# Editing an antibody Fv against a Crinkler effector N-terminal domain

The surface covered by the binder combined a helical face, the exposed edge of a β-sheet and the neighboring loops, with charged side chains scattered among small nonpolar ones. It belonged to a Crinkler effector protein N-terminal domain-containing protein from Gonapodya prolifera. The structures and the effects of edits all came from computation, not from experimental measurement.

Target sequence: MAASTITLACLLLGENVPFEASIDPSSSVNTLKKVIKAELTPKLSEIAANDLKLWKVDVPYAARASITEDTLKEEGVMEPLKKISFYFPDQGSEEHIRVVVRRPQEEAS

Starting Fv: VH: EVQLVESGGGLVKPGGSLKLSCTASGFSIEYDDMSWVRQTPEKRLEWVAFISYNGNEKYYPDTVKGRFTISRDNAENTLYLQMSSLKSEDTAIYYCARLPLGYGNYWGLGTTLTVSS VL: DIQMTQSPSSLSASLGGRVTITCKASQDLINLLAWYQHKPGKGPRLLIHYASNLQPGIPSRFSGSGSGRDYSFSISNLEPEDVATYYCLQVLGGISFGAGTKLELK

This is the structural model for those sequences.
Amino acid sequence: MAASTITLACLLLGENVPFEASIDPSSSVNTLKKVIKAELTPKLSEIAANDLKLWKVDVPYAARASITEDTLKEEGVMEPLKKISFYFPDQGSEEHIRVVVRRPQEEAS
Amino acid sequence: EVQLVESGGGLVKPGGSLKLSCTASGFSIEYDDMSWVRQTPEKRLEWVAFISYNGNEKYYPDTVKGRFTISRDNAENTLYLQMSSLKSEDTAIYYCARLPLGYGNYWGLGTTLTVSS
Amino acid sequence: DIQMTQSPSSLSASLGGRVTITCKASQDLINLLAWYQHKPGKGPRLLIHYASNLQPGIPSRFSGSGSGRDYSFSISNLEPEDVATYYCLQVLGGISFGAGTKLELK
């Protein structure tokens, strides 16, 4: 059966240009991390996909500047083995950021 | 109308240098990650350079690393590829592309570089 | 690096016919595969993203399918404008294009 995909507007924390990720909603959050890394290739090429941290959000594009480390709540963290359909049962609202992506924190020096 | 136009190709001897340009019209590149991709005489496509929208990140495959430098001038709406230590295997048609990389959905018309004695 | 094997290298088909091109990867791409059309004197044009997602404005006679390591691209109802070279592309591990398939009409 031809499976439809879900398209999620994503934002890399610290940047202000959204990007889209398309994925089979029966896929895991771990797979979404690989899709996100691939959508940004080669930008995250030195970062393992599993080291990305993802948050479920629902923020209009116009308000995306309000997204900072401090506004991201632990309860919004997307768990690696959960299905995308668990977090996004349908396509949802257009022109909203649905996923925030954080790079692993780098050590000083 | 959105358009990317490459220029600066030509004939260069091995060991030489050349700078390619790509000028955008109909949109501002300052919000787009950009890449260069080349098509060899054997019709293979190869990615050769990437630059982030703000210029802070640049990436290259090992085949050109150290010899090619991508840069951008957002005020001139122009992307550049500085090539040095050119080899015969660098002979190709060079395209610029607006990202997302790999799934880039907008490419220029191409400019030809020939590296020959 | 992920190796991409695209076949056939060339093919010839009749107007109104159907062709299929394949790409095989050295590892599971999790559908992170695109198909491009390239005509001389023009830039490559993205046709299909995420293995099967047709780009806006691309006619529905173009289609993609597959999963894992094995992917296919088909054109039905061939038209003269479809004469081109077609490439697959993966970005899961590095950036690798298939070697290309030159399509000609009989």

Residues were numbered sequentially along each chain, without an antibody numbering scheme. Binder residues carry the label VH or VL, and all others belong to the target.

In the starting model, VH gathered around target P42 and K43 and reached E15 and R103. VL covered the helix bearing K34, V35 and A38, along with T41, T5 and the stretch from S22 to D24. Each candidate was compared with the parent sequence, meaning the best design up to that point.

## 1. VH Y31N

The VH Y31N edit in CDR-H1 left predicted binding essentially unchanged. The tyrosine had only grazed target V17, and the asparagine did the same. The aromatic ring therefore appeared to contribute little at this peripheral site. The starting Fv remained the parent sequence.

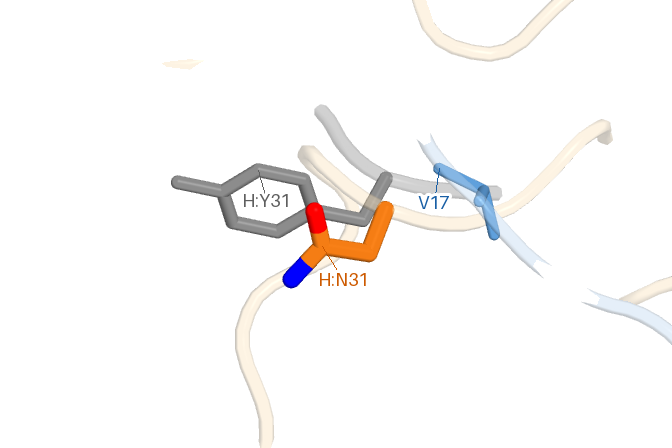
VH Y31N is shown near V17, with the old side chain in gray, the new one in orange and target residues in blue. Here and below, any dashes link polar atoms that lie close in one sampled model; the discussion ignores those that don't recur across predictions.

## 2. VL L32V

With VL L32V in CDR-L1, predicted affinity rose. The leucine had packed against V35 and A38 on the target helix, whereas the shorter valine touched them only lightly. Reduced contact did not itself explain the gain, although a smaller side chain may have let the surrounding loops settle more easily against the helix. This candidate became the parent sequence.

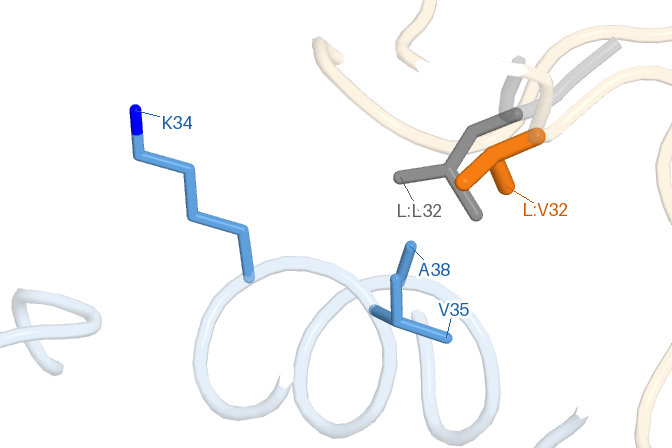
VL L32V is shown beside target K34, V35 and A38.

## 3. VH P100Y

The candidate carrying VH P100Y in CDR-H3 ranked level with the parent sequence. The proline had brushed target E39, and the tyrosine found no steady partner despite its size. A hydrogen bond from VH Y103 to target E20 also disappeared, with no evident net cost. The edit was not kept.

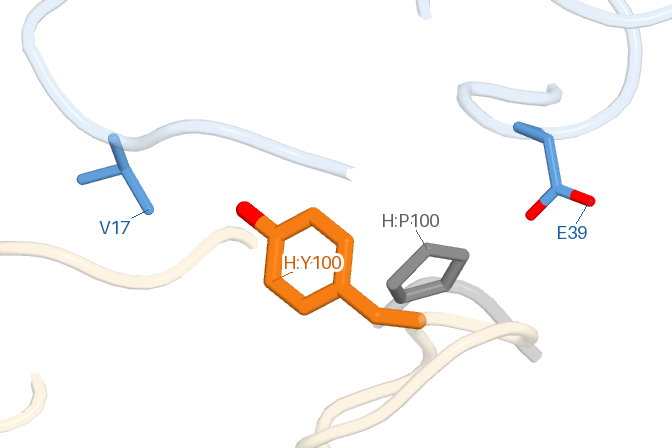
VH P100Y is shown with target V17 and E39.

## 4. VH Y103R

Predicted binding was about the same after VH Y103R, also in CDR-H3. The tyrosine had packed against target E20 and hydrogen-bonded to it. Arginine kept the packing, formed salt bridges with E20 and E39, and hydrogen-bonded to S22. Although a positive charge complemented this acidic patch, the cost of stripping water from the charged groups may have offset the new interactions. The tyrosine was retained.

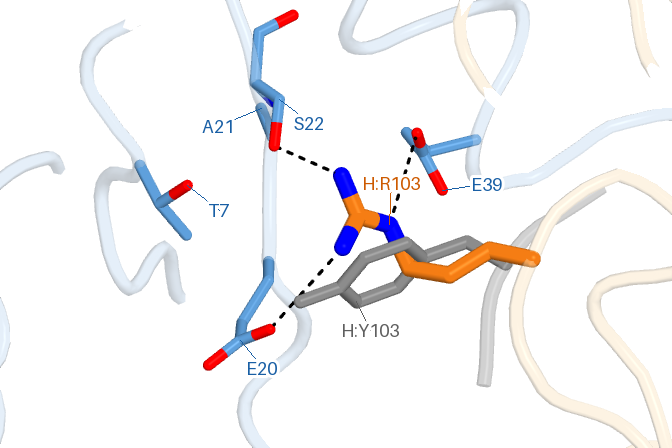
VH Y103R is shown among target T7, E20, A21, S22 and E39.

## 5. VH F50Y

VH F50Y in CDR-H2 was computed to be neutral. Both rings packed against target P42 and K43. The added hydroxyl hydrogen-bonded to K43, and VH E57 gained a salt bridge to the same lysine. Because these polar additions brought no clear benefit, the shared ring packing was probably the more important feature. The parent sequence stayed as it was.

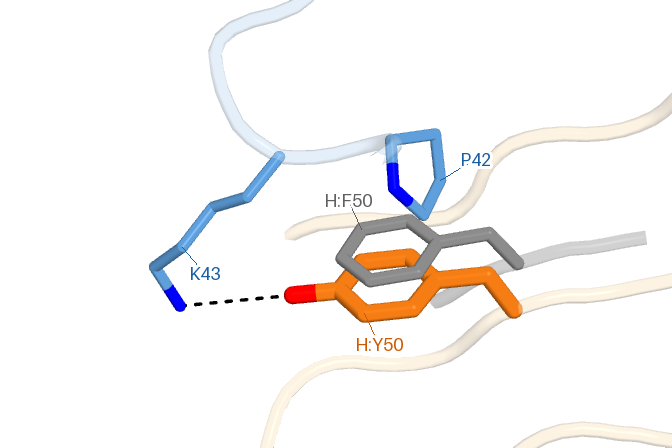
VH F50Y is shown against target P42 and K43.

## 6. VH Y59W

The VH Y59W candidate, edited in CDR-H2, scored on a par with the parent sequence. The tyrosine had lain against target P42 and K43 and hydrogen-bonded to the K43 backbone. Tryptophan kept the P42 contact but exchanged those with K43 for packing on S45 and E46. The trade appeared to be even, and the edit was not carried forward.

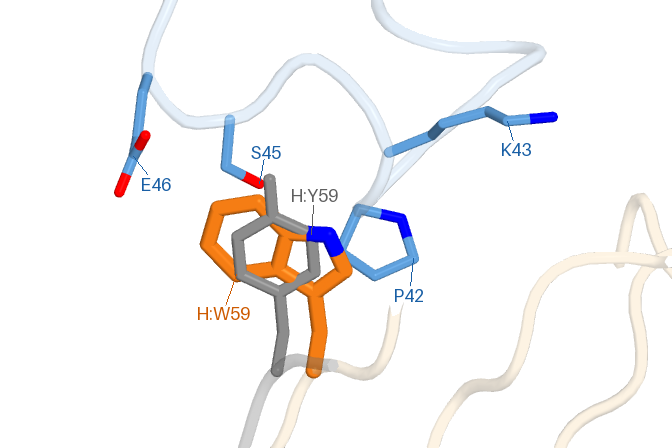
VH Y59W is shown with target P42, K43, S45 and E46.

## 7. VH E57W

Predicted affinity fell sharply with VH E57W in CDR-H2. The glutamate had formed a salt bridge with target R103, whereas the tryptophan made no lasting contact with the target. Losing an acidic partner for this basic region was a plausible cause, although difficulty in accommodating the bulky ring may have contributed. The glutamate was retained.

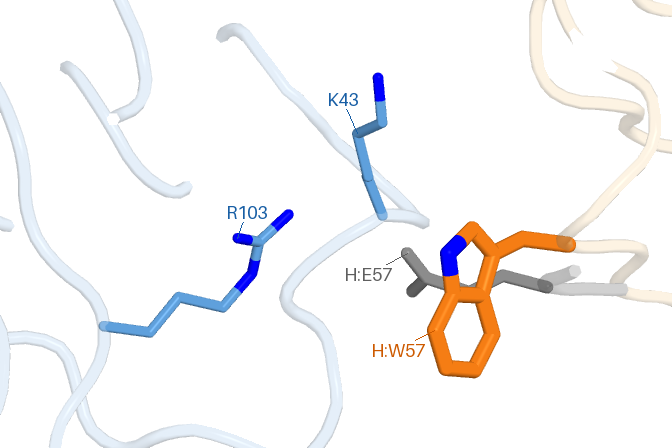
VH E57W is shown near target K43 and R103.

## 8. VL Y50H

VL Y50H in CDR-L2 ranked far below the parent sequence. The tyrosine had packed against target T5, S22 and I23 while hydrogen-bonding to the D24 backbone. Histidine kept only the S22 packing and added a hydrogen bond to E39. Elsewhere, VL I30 gained packing on T31 and V35, VL V32 packed on V35, and the bond from VH Y103 to E20 was lost. The smaller ring seemed unable to span the site that tyrosine had filled, and the edit was discarded.

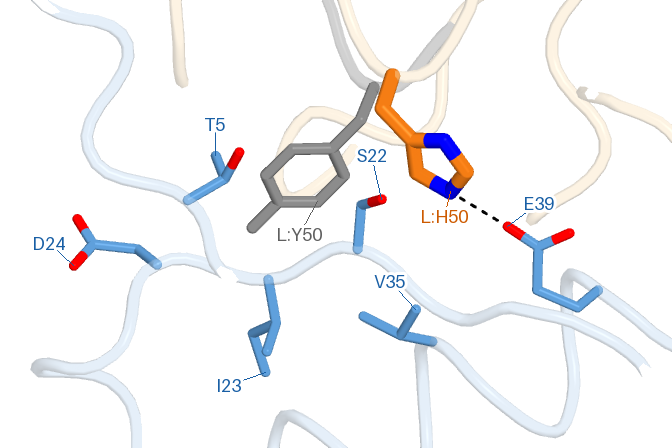
VL Y50H is shown with target T5, S22, I23, D24, V35 and E39.

## 9. VH P100A

VH P100A made no appreciable difference to predicted binding. The light contact between the proline and target E39 was lost, and the alanine formed no stable replacement. Together with VH P100Y, this suggested that the CDR-H3 position accepted both small and large side chains in this parent sequence. The proline stayed.

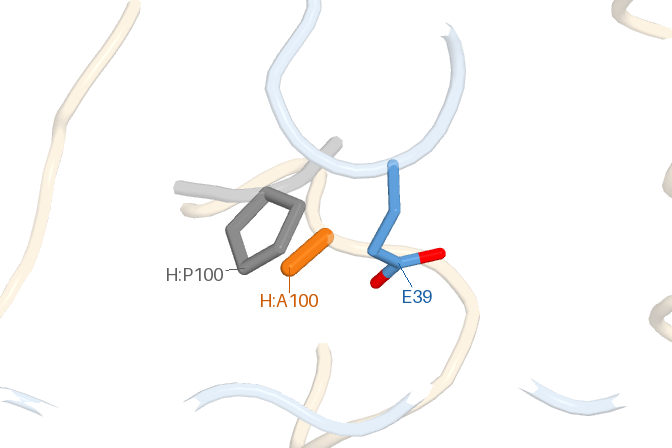
VH P100A is shown near target E39.

## 10. VH D33Q

The VH D33Q edit in CDR-H1 was computed to be unfavorable. The aspartate had packed against target K43 and formed a salt bridge with it. The longer, uncharged glutamine lost both interactions and merely skimmed E39 and L40, while VH Y103 again lost its bond to E20. The lysine appeared to prefer a short acidic partner, so the aspartate was kept.

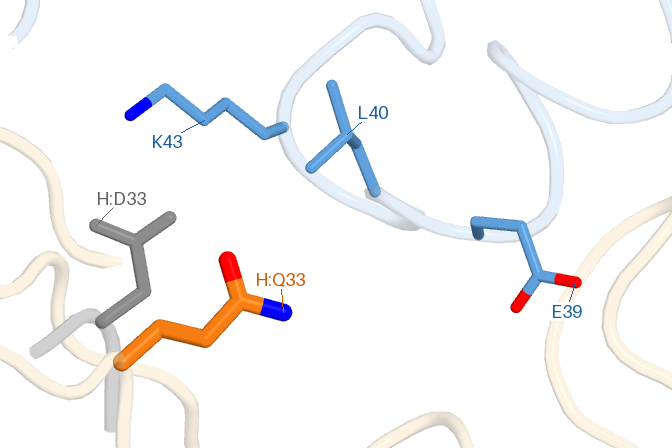
VH D33Q is shown with target E39, L40 and K43.

## 11. VL Y50R

With VL Y50R, predicted binding was greatly reduced. Arginine packed on target S22 and hydrogen-bonded to its backbone, but lacked the tyrosine's contacts with T5, I23 and the D24 backbone. The hydrogen bonds from VL N53 to T5 and from VH Y103 to E20 also vanished. As with histidine, a new polar contact apparently could not replace a broad ring with a well-placed hydroxyl. The edit was dropped.

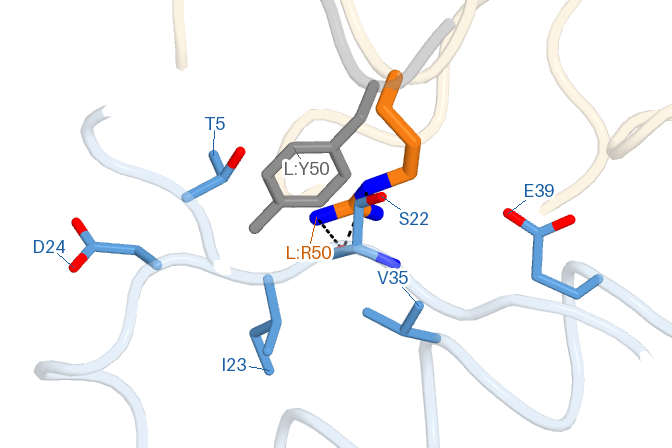
VL Y50R is shown with target T5, S22, I23, D24, V35 and E39.

## 12. VL L92M

The candidate with VL L92M in CDR-L3 ranked alongside the parent sequence. The leucine had made glancing contact with target K34 and A38, and the more flexible methionine packed on A38. VL V32 also gained packing on V35, while VH Y103 lost its bond to E20. Either nonpolar side chain seemed adequate beside the helix, and the leucine remained.

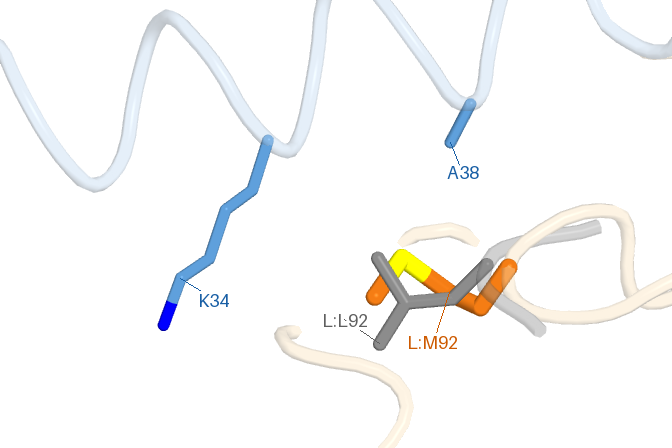
VL L92M is shown beside target K34 and A38.

## 13. VL N53Y

VL N53Y in CDR-L2 scored far below the parent sequence. The asparagine had hydrogen-bonded to target T5, which the tyrosine scarcely reached. A rigid, bulky ring may have been poorly suited to making a polar contact here, although the one lost bond did not fully explain so large a fall. The edit was not adopted.

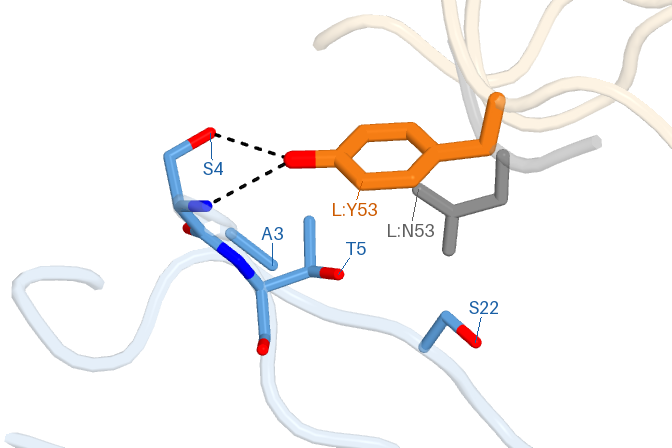
VL N53Y is shown near target A3, S4, T5 and S22.

## 14. VL G94T

Predicted affinity held steady after VL G94T in CDR-L3. Glycine and threonine each made only marginal contact with target T41, and VL V32 gained packing on V35. The loop apparently had room for a small side chain but drew no benefit from it. The parent sequence was unchanged.

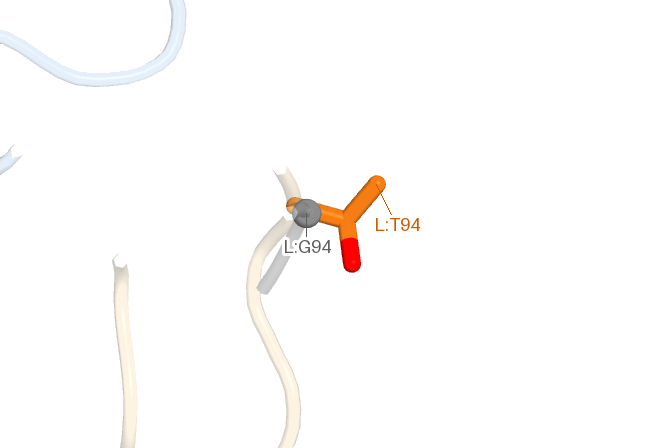
VL G94T is shown with no target residue close enough to be drawn.

## 15. VL N53K

For VL N53K, predicted binding was comparable to that of the parent sequence. The asparagine's hydrogen bond to target T5 gave way to one from lysine to T7. VH Y103 exchanged its previous E20 bond for one to the E20 backbone and packed on F19, while VL V32 packed on V35. Unlike tyrosine, the flexible lysine preserved a polar link to the target, which may explain why it was tolerated. The asparagine was retained.

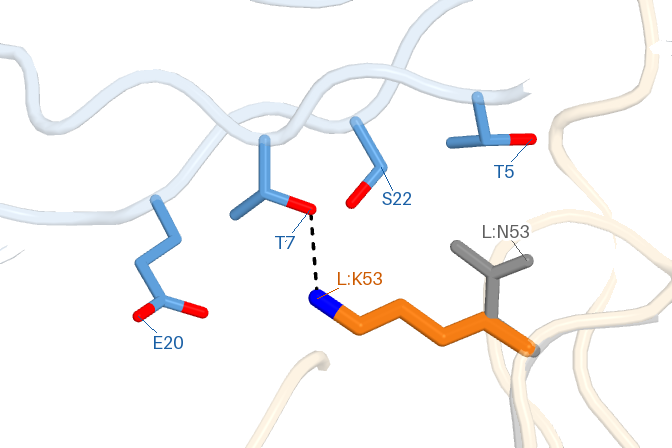
VL N53K is shown with target T5, T7, E20 and S22.

## 16. VL V91T

The VL V91T candidate, edited in CDR-L3, ranked higher than the parent sequence. The valine had packed on target A38 and T41 and hydrogen-bonded to T41 through its own backbone. Threonine preserved both T41 interactions and replaced the A38 packing with a hydrogen bond to that residue's backbone. Its similar shape probably let it supply a polar partner near the end of the helix without crowding. VL V32 and VL L92 now packed on A38 and VH P100 on L40, although VH Y103 lost its bond to E20. The edit was carried forward.

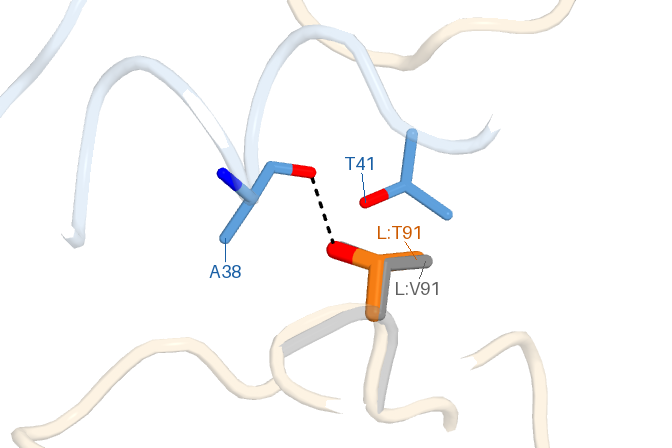
VL V91T is shown against target A38 and T41.

## Final design and preferences of the target

The best design overall combined VL L32V/V91T. It ranked above the starting Fv, and its interface was predicted with confidence.

Final Fv: VH: EVQLVESGGGLVKPGGSLKLSCTASGFSIEYDDMSWVRQTPEKRLEWVAFISYNGNEKYYPDTVKGRFTISRDNAENTLYLQMSSLKSEDTAIYYCARLPLGYGNYWGLGTTLTVSS VL: DIQMTQSPSSLSASLGGRVTITCKASQDLINVLAWYQHKPGKGPRLLIHYASNLQPGIPSRFSGSGSGRDYSFSISNLEPEDVATYYCLQTLGGISFGAGTKLELK

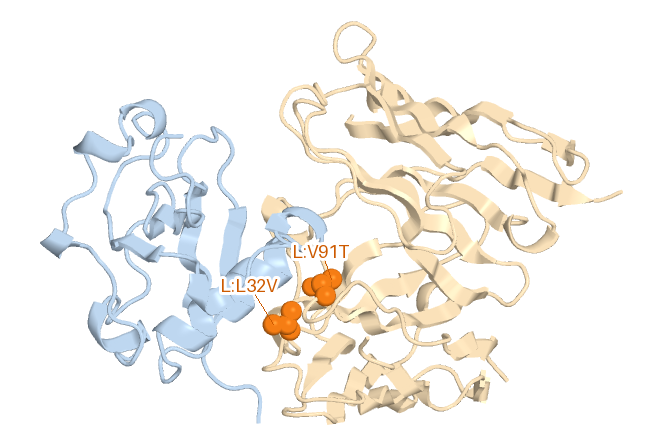
The final complex is shown with the target in pale blue, the binder in pale orange and the side chains that differ from the start as orange spheres.

On the light chain, the predictions favored tyrosine at VL 50, spanning target T5, S22 and I23 and bonding to the D24 backbone. At VL 53 they favored a polar, nonaromatic residue able to reach T5 or T7. Against the helix, valine was preferred to leucine at VL 32, and threonine to valine at VL 91, where it engaged the A38 backbone and T41.

On the heavy chain, the predictions favored aspartate at VH 33 opposite target K43. Glutamate was preferred to tryptophan at VH 57, although its salt bridge to target R103 was not among the final contacts. Aromatic rings at VH 50 and VH 59 covered P42, with some freedom in ring type. In the final model, the backbone of VH L101 and VH G102 also bonded to the target backbone at E39 and, for the glycine, E20, though neither position was edited.

The predictions argued against histidine or arginine at VL 50, bulky rings at VL 53 or VH 57, and loss of the acid at VH 33. Extra salt bridges from VH 103 and the substitutions tried at VH 31, VH 100, VL 92 and VL 94 brought no computed gain. Overall, the models favored preserving the aromatic and acidic contacts while making small adjustments of size and polarity against the helix.